The target is acyl-coenzyme A thioesterase 13: MLLFIPFLVIQMKLHSATPGKVVCEMKVEEEHTNRGGTLHGGLTATLVDVVSTAALLYTERAAPGVSVDMNITYTSAAKIGEDILITAQILKQGKTLAFATVDLTNKATGKLIAQGRHTKFLGN

Starting nanobody, numbered sequentially along its chain: EVQLVESGGGVVQPGGSLRLSCAASGFTFSNHWMSWVRQAPGKGPEWVSSIFRDGLFVLYADSVKGRFTISRDNSKNTLYLQMNSLRPEDTALYYCAKEALFPPPGDYSSQGTLVTVSS

Computed backbone of the complex, before any changes:
């Protein structure tokens, strides 16, 4: 499930990319957080979707697909001022389906914030 | 056929601003991630920025983040790049591209739009 965050444009920088693997970096700002000052879980889900799509587009088949299934395990908080890395990797890309993993980690410490699995339909 | 036409380039002083446009046709614009790529004289292509289909997520190269803003208008099939605080190293031919985070080196089908930042 993806949360709609109206009127917010999420800005990231590309940390690194190779075919089928993309690492993006985002600084957690106030607008990204719940009232407790930690990264909103809905935004985490959207980051999983967007960055796994970027990894899929960075393959030779370059198809954005549509989401079929997404599972997210939230393991720790990310706070205002922290830099996070969003690492998406294509585990398998067939003709019809693509399977990706996405890890959100604290850039400074390496601590896992969340881990996602994303299955996308590529069409025929 | 896919057509991308860039415009809005010119000569500006350091610290100045320009807004680039890219008119797209020949494909369903709203279904595709779009990018800006630049090529400075004597150098290979450099990815600048990308924008997701709905415009809610954007990526920037480290060299331009905080100074450039990518946007799109899906109703007009147009991609934009607002360039502020321009520096001499931003001097390049700027191209838009469909879904290219890793553009091939060499010639592009369009002429691009030239941005020159000089005193």
């Amino acid at each position: 499930m993806l949360l709609f965050i109206p009127f917010l444009v999420i800005q990231m920088k590309l940390h690194s990319a190779t075919p089928g693997k993309v690492v993006c970096e985002m600084k957690v700002e106030e607008e990204h957080t719940n009232r407790g000052g930690t990264l909103h879980g809905g935004l985490t889900a959207t980051l999983v979707d967007v960055v796994s799509t970027a990894a899929l587009l960075y393959t030779e088949r370059a198809a954005p697909g549509v989401s079929v299934d997404m599972n997210i395990t939230y393991t720790s908080a990310a706070k205002i001022g922290e830099d996070i890395l969003i690492t998406a990797q294509i585990l398998k890309q067939g003709k019809t389906l693509a399977f990706a993993t996405v890890d959100l980690t604290n850039k400074a410490t390496g601590k896992l914030i969340a881990q996602g699995r994303h299955t996308k339909f590529l069409g025929n | 056929e896919v057509q991308l036409v860039e415009s809005g380039g010119g000569v500006v002083q350091p610290g100045g601003s320009l807004r680039l446009s890219c008119a797209a046709s020949g494909f369903t614009f709203s279904n595709h991630w779009m990018s800006w790529v630049r090529q400075a004289p004597g150098k290979g292509p450099e990815w600048v920025s990308s924008i997701f289909r709905d415009g809610l997520f954007v990526l920037y190269a480290d060299s331009v983040k905080g100074r450039f803003t990518i946007s799109r208008d899906n109703s007009k099939n147009t991609l934009y790049l607002q360039m502020n605080s321009l520096r001499p190293e931003d001097t390049a031919l700027y191209y838009c591209a469909k879904e290219a985070l890793f553009p091939p080196p060499g010639d592009y089908s369009s002429q691009g739009t030239l941005v020159t930042v000089s005193s």

All structures and binding effects here are computed, and none has been tested experimentally.

## Trial 1: L101K

L101K, in the binder's CDR3 loop, scores about level with the starting design, which remains the current lead. Leu101 rests against the target's helical Ala54, whereas lysine only grazes target Ala62. The leucine contact therefore seems to contribute little.

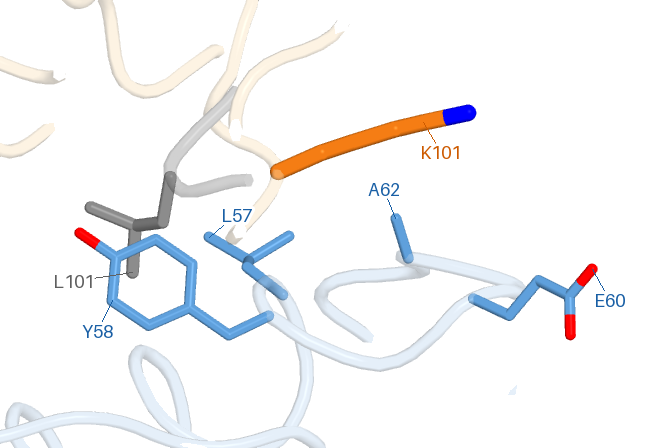
L101K near target Leu57, Tyr58 and Ala62, with the old binder laid onto the new pose (old side chain gray, new orange, target residues blue). Dashes in these pictures mark polar contacts in a single prediction; the text follows the consensus of the predictions, so the two can differ.

## Trial 2: L56I, F57M, V58H

Together, the CDR2 mutations L56I, F57M and V58H are predicted to impair binding and are dropped. In the current lead, binder Leu56 and Val58 form backbone hydrogen bonds with a target strand, while Phe57 sits among target Ile10, Leu43, Thr46, Leu47 and Val50. The variant cannot be placed reliably, so its contacts offer no explanation.

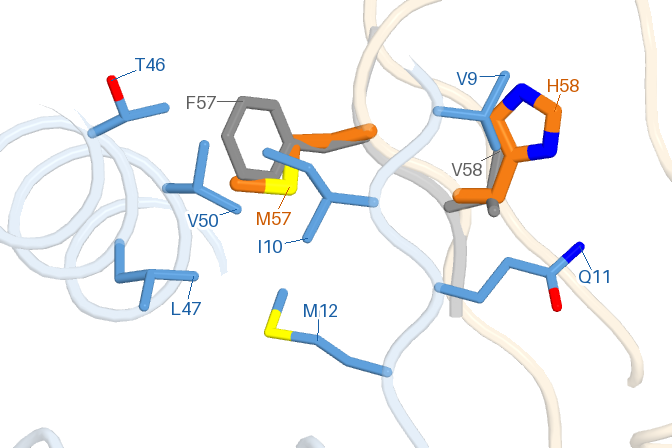
F57M and V58H beside target Val9 to Met12, Thr46, Leu47 and Val50.

## Trial 3: D54N, V58H, L101F

With D54N, V58H and L101F, the design scores above the current lead and replaces it. Binder His58 keeps valine's contacts with target Val9 and Gln11 and its backbone bonds to Ile10 and Met12. Binder residue 54 has no stable contact before or after. Binder Phe101 meets target Leu57 in place of Ala54, and binder Phe52 gains target Val50. Better coverage of the helix may be the reason, though no mutation is isolated.

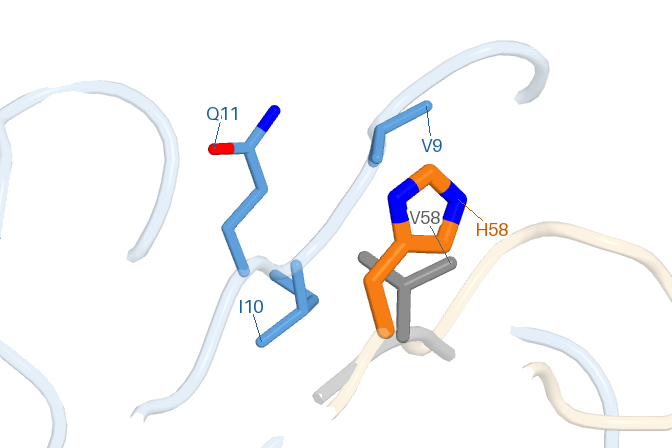
V58H beside target Val9, Ile10 and Gln11.

## Trial 4: L56I, F101V, F102V

The combination of L56I, F101V and F102V is computed to be unfavorable and is not kept. Binder residue 56 shifts its packing from target Phe7 to Ile10, and residue 101 from target Leu57 to Tyr58. Valine at 102 holds none of phenylalanine's contacts with target Leu14, Ala17, Val22, Ala54 and Tyr58, suggesting that it is too short for this hydrophobic surface.

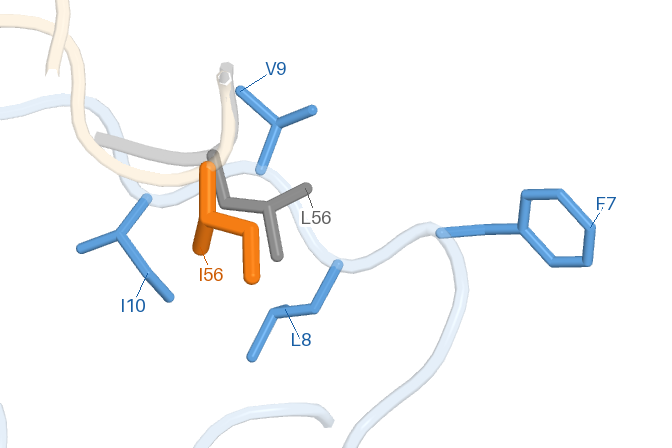
L56I beside target Phe7 to Ile10.

## Trial 5: W33F, L56G, F101L

W33F in CDR1, combined with L56G and F101L, scores below the current lead, which stays. Binder Phe33 keeps target Leu57 but loses tryptophan's contacts with Val50 and Thr53. Binder Gly56 retains the backbone bond but has no side chain to offer target Phe7. In CDR3, Leu101 trades target Leu57 for Ala54 and Tyr58, and Phe102 loses target Val22. Thinner packing is a plausible cause.

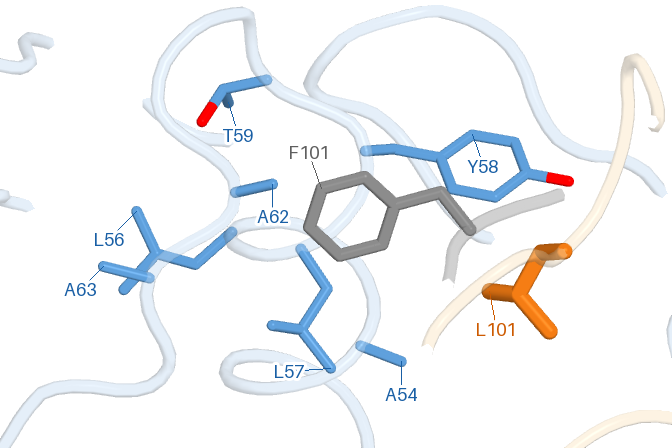
F101L near target Ala54, Leu57 and Tyr58.

## Trial 6: W33F, L56F, F101L

Combining W33F, L56F and F101L is predicted to impair binding, leaving the current lead unchanged. Binder Phe56 preserves the contact with target Phe7, so glycine alone is unlikely to explain the previous result. Binder Phe33 again touches only target Leu57, Leu101 moves to target Ala54, and binder Glu99 loses target Pro64.

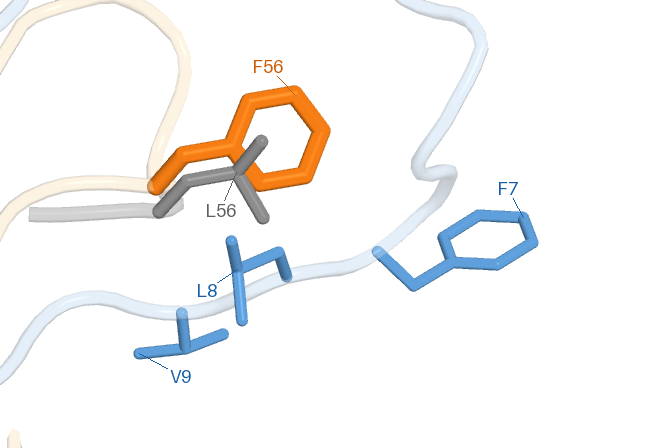
L56F beside target Phe7, Leu8 and Val9.

## Trial 7: L56F, F57Y, F101D

The variant with L56F, F57Y and F101D scores far below the current lead and is discarded. No dependable model of the complex emerges. Tyrosine would bring a hydroxyl into the largely nonpolar pocket around target Ile10, Met12 and Leu47, and aspartate would put a charge beside target Leu57. Either could be costly to bury.

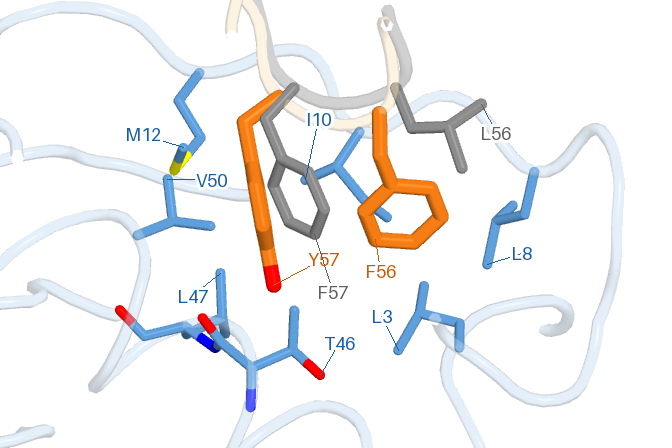
F57Y and L56F laid onto the earlier pose, near target Leu8, Ile10, Met12 and Leu47.

## Trial 8: L59E, E99I, F101L

L59E, E99I and F101L are computed to be strongly unfavorable as a set, and none is carried forward. Binder Leu59, just past CDR2, normally lies against target Met12 and Cys24, while Glu99 touches the target's loop residue Pro64 and Phe101 its Leu57. The variant's placement is uncertain, but a carboxylate probably suits the nonpolar neighbors of position 59 poorly.

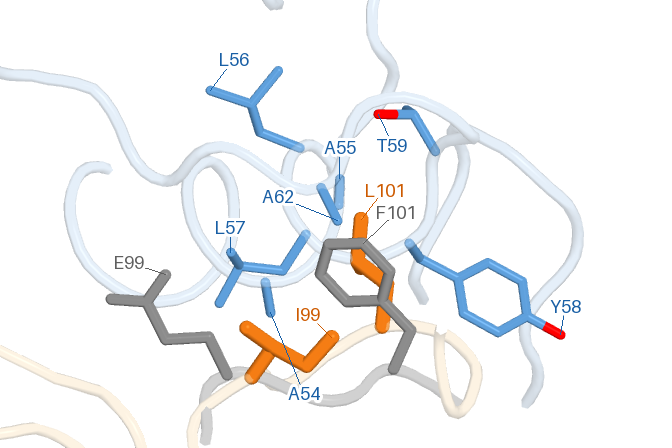
F101L and E99I laid onto the earlier pose, near target Ala54, Leu57 and Tyr58.

## Trial 9: F57L, H58D, F102D

Introducing F57L, H58D and F102D is predicted to impair binding severely, so the current lead stands. With no trustworthy pose, the reasoning rests on the old contacts. Leucine shrinks the binder's pocket-filling residue 57, Asp58 brings charge beside target Val9, and Asp102 replaces a ring that spans hydrophobic target residues including Leu14 and Tyr58.

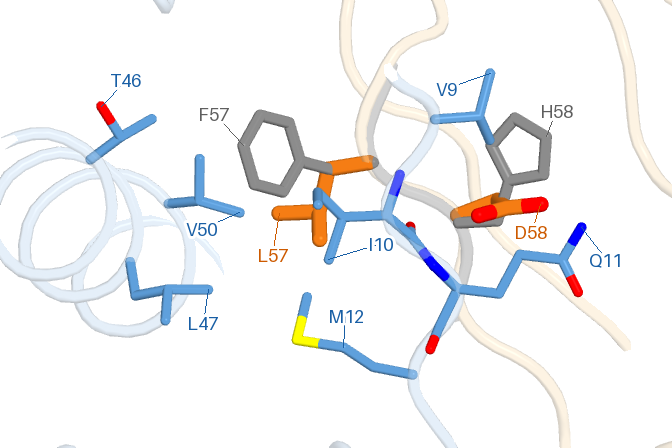
F57L and H58D laid onto the earlier pose, near target Val9 to Met12, Leu47 and Val50.

## Trial 10: L56Y, F57M, F102H

A design carrying L56Y, F57M and F102H scores far below the current lead and is set aside. The mutations alter the contact with target Phe7, the pocket by target Leu47 and the patch by target Tyr58. The greater polarity of tyrosine and histidine may matter, but the pose is too uncertain to tell.

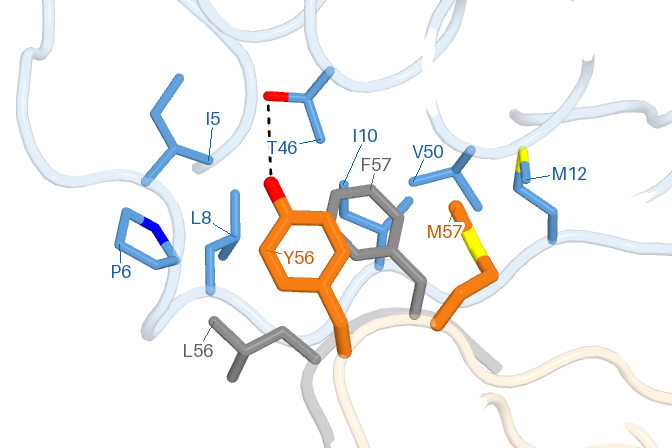
F57M and L56Y near target Leu8, Ile10, Met12 and Val50.

## Trial 11: L59R, F101K, P103V

The set L59R, F101K and P103V is computed to be highly unfavorable and is dropped. It yields no reliable complex. Arginine would put charge against target Met12 and Cys24, as glutamate would in trial 8. Replacing binder Phe101 and Pro103 may also disturb packing on target Leu57 and Tyr58.

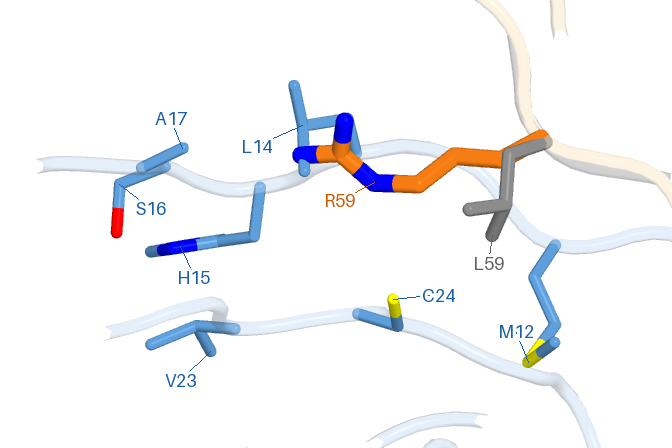
L59R laid onto the earlier pose, near target Met12, Leu14 and Cys24.

## Trial 12: W33F, H58V, F101L

W33F with the reversions H58V and F101L scores below the current lead, which is retained. Binder Val58 makes the same contacts as histidine. As in trial 5, the binder's residue 33 loses target Val50 and Thr53, residue 101 leaves target Leu57 for Ala54 and Tyr58, and Phe102 loses target Val22. W33F has so far always come with F101L, so their effects cannot be separated.

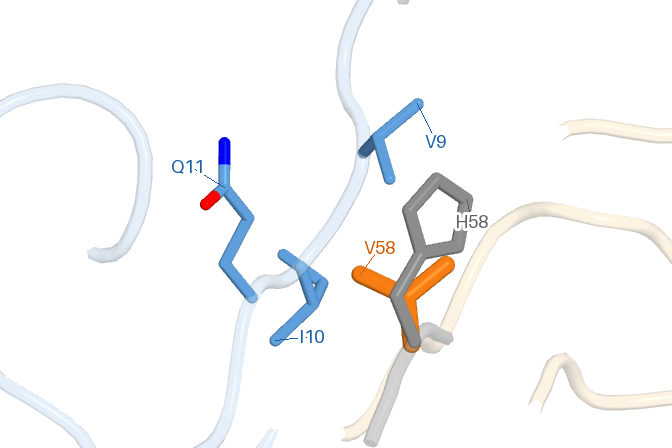
H58V beside target Val9, Ile10 and Gln11.

## Trial 13: F29V, L56I, F57M

F29V, L56I and F57M together are predicted to improve binding, and this design becomes the current lead. Binder Ile56 exchanges target Phe7 for Leu8 and Ile10, and its branched side chain generally suits strands. Flexible Met57 keeps the pocket contacts except target Leu43, while binder residue 29 stays off the interface.

Elsewhere, target Asp49 gains a salt bridge with binder Arg53 and a contact with Phe52. Target Leu14 passes from binder Phe102 to Phe101, and Phe102 also loses target Val22. L56I and F57M were part of the unfavorable trial 2, so their effect may depend on the surrounding sequence.

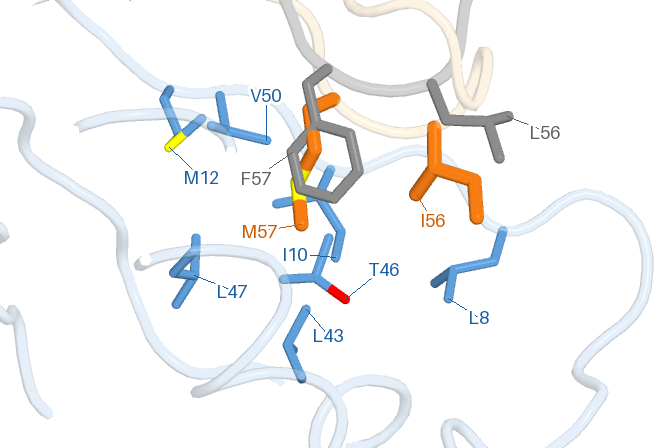
F57M and L56I among target Leu8, Ile10, Met12, Leu47 and Val50.

## Trial 14: W33F

On its own, W33F scores far above the current lead and is adopted. The smaller ring keeps target Leu57 and gives up Val50, Thr53 and Ala54. Binder Phe52 picks up target Ala54, while the contacts with target Asp49, salt bridge included, disappear, as does that of binder Phe101 with target Leu14.

The binder's rings may settle better against the helix, but the contacts do not explain so large a gain. The earlier results with W33F could reflect its companion mutations or the different background.

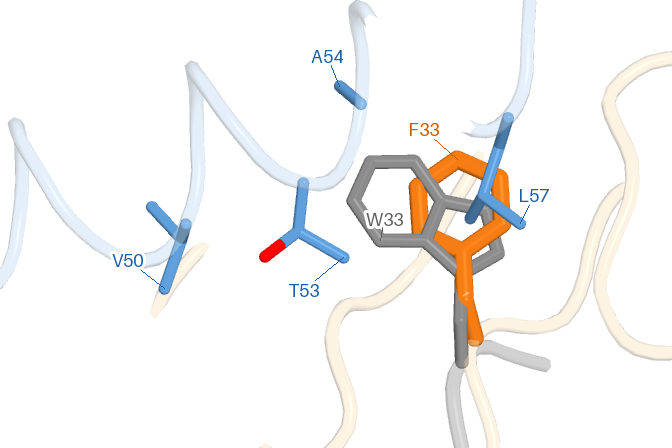
W33F facing target Val50, Thr53, Ala54 and Leu57.

## Trial 15: N54F, M57W, F101L

Adding N54F, M57W and F101L is computed to be very unfavorable, so the current lead holds. The variant has no well-defined pose. Binder Asn54 only brushes target Thr46 and Val50, which Met57 also contacts, so two large rings might crowd this spot. Leucine may also cover target Ala54, Leu57 and Tyr58 less well than binder Phe101.

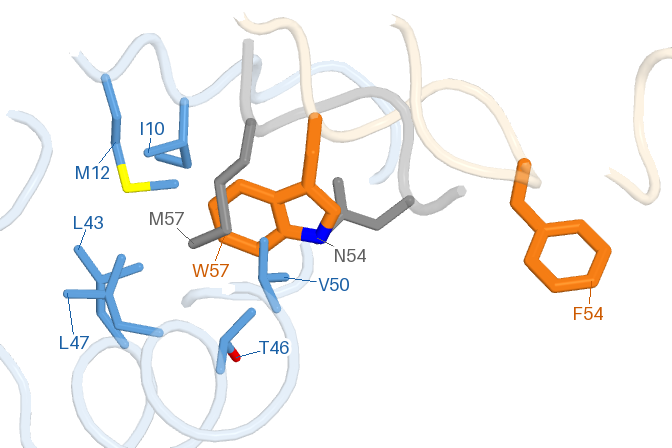
M57W and N54F near target Ile10, Met12, Thr46 and Val50.

## Trial 16: L59D

The single mutation L59D is predicted to impair binding greatly and is rejected. Binder Leu59 nestles against target Met12, Lys13, Leu14 and Cys24, and with aspartate no convincing complex is found. This isolates position 59 and suggests that it needs hydrophobic packing, despite the nearby lysine.

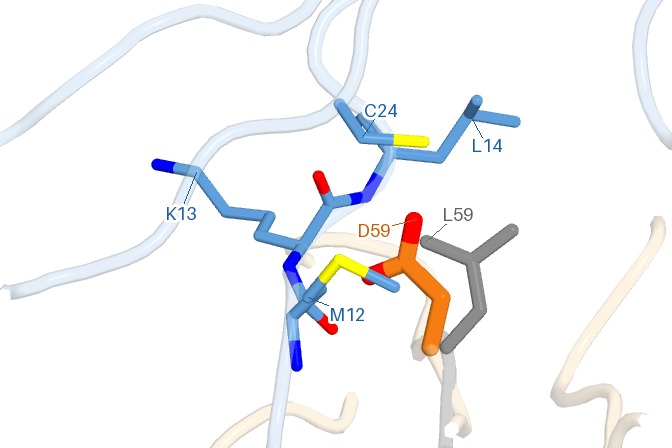
L59D laid onto the earlier pose, near target Met12, Lys13, Leu14 and Cys24.

## The resulting design

The best design comes from trial 14. It carries F29V, W33F, D54N, L56I, F57M, V58H and L101F, scores far above the start and has a confidently modeled interface.

Its sequence is: EVQLVESGGGVVQPGGSLRLSCAASGFTVSNHFMSWVRQAPGKGPEWVSSIFRNGIMHLYADSVKGRFTISRDNSKNTLYLQMNSLRPEDTALYYCAKEAFFPPPGDYSSQGTLVTVSS

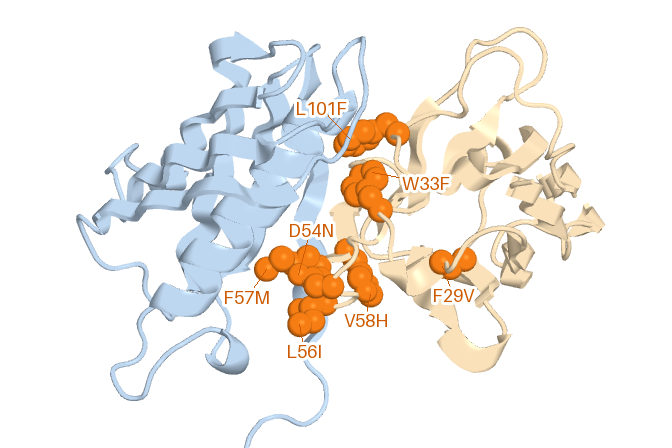
The final complex, with the target pale blue, the binder pale orange and side chains that differ from the start as orange spheres.

## What the target wants

The predictions favor a binder that pairs with the target's strand, through backbone hydrogen bonds from binder positions 56, 58 and 60 to target Ile10, Met12 and Leu14. Alongside, they favor isoleucine at 56, a nonpolar methionine or phenylalanine at 57 in the pocket between strand and helix, and leucine at 59. Binder Trp47 on target Leu14 and the salt bridge from binder Asp62 to target Lys13 persist but are not probed.

Against the target's helix, the favored binder offers phenylalanines at 33, 52 and 101, and it retains Phe102, although only the benefit of Phe33 is isolated, in one background. The clearest thing to avoid is charge at 59. Tyrosine or tryptophan at 57 and small or polar residues at 102 also look unfavorable, though that evidence comes only from combined mutations.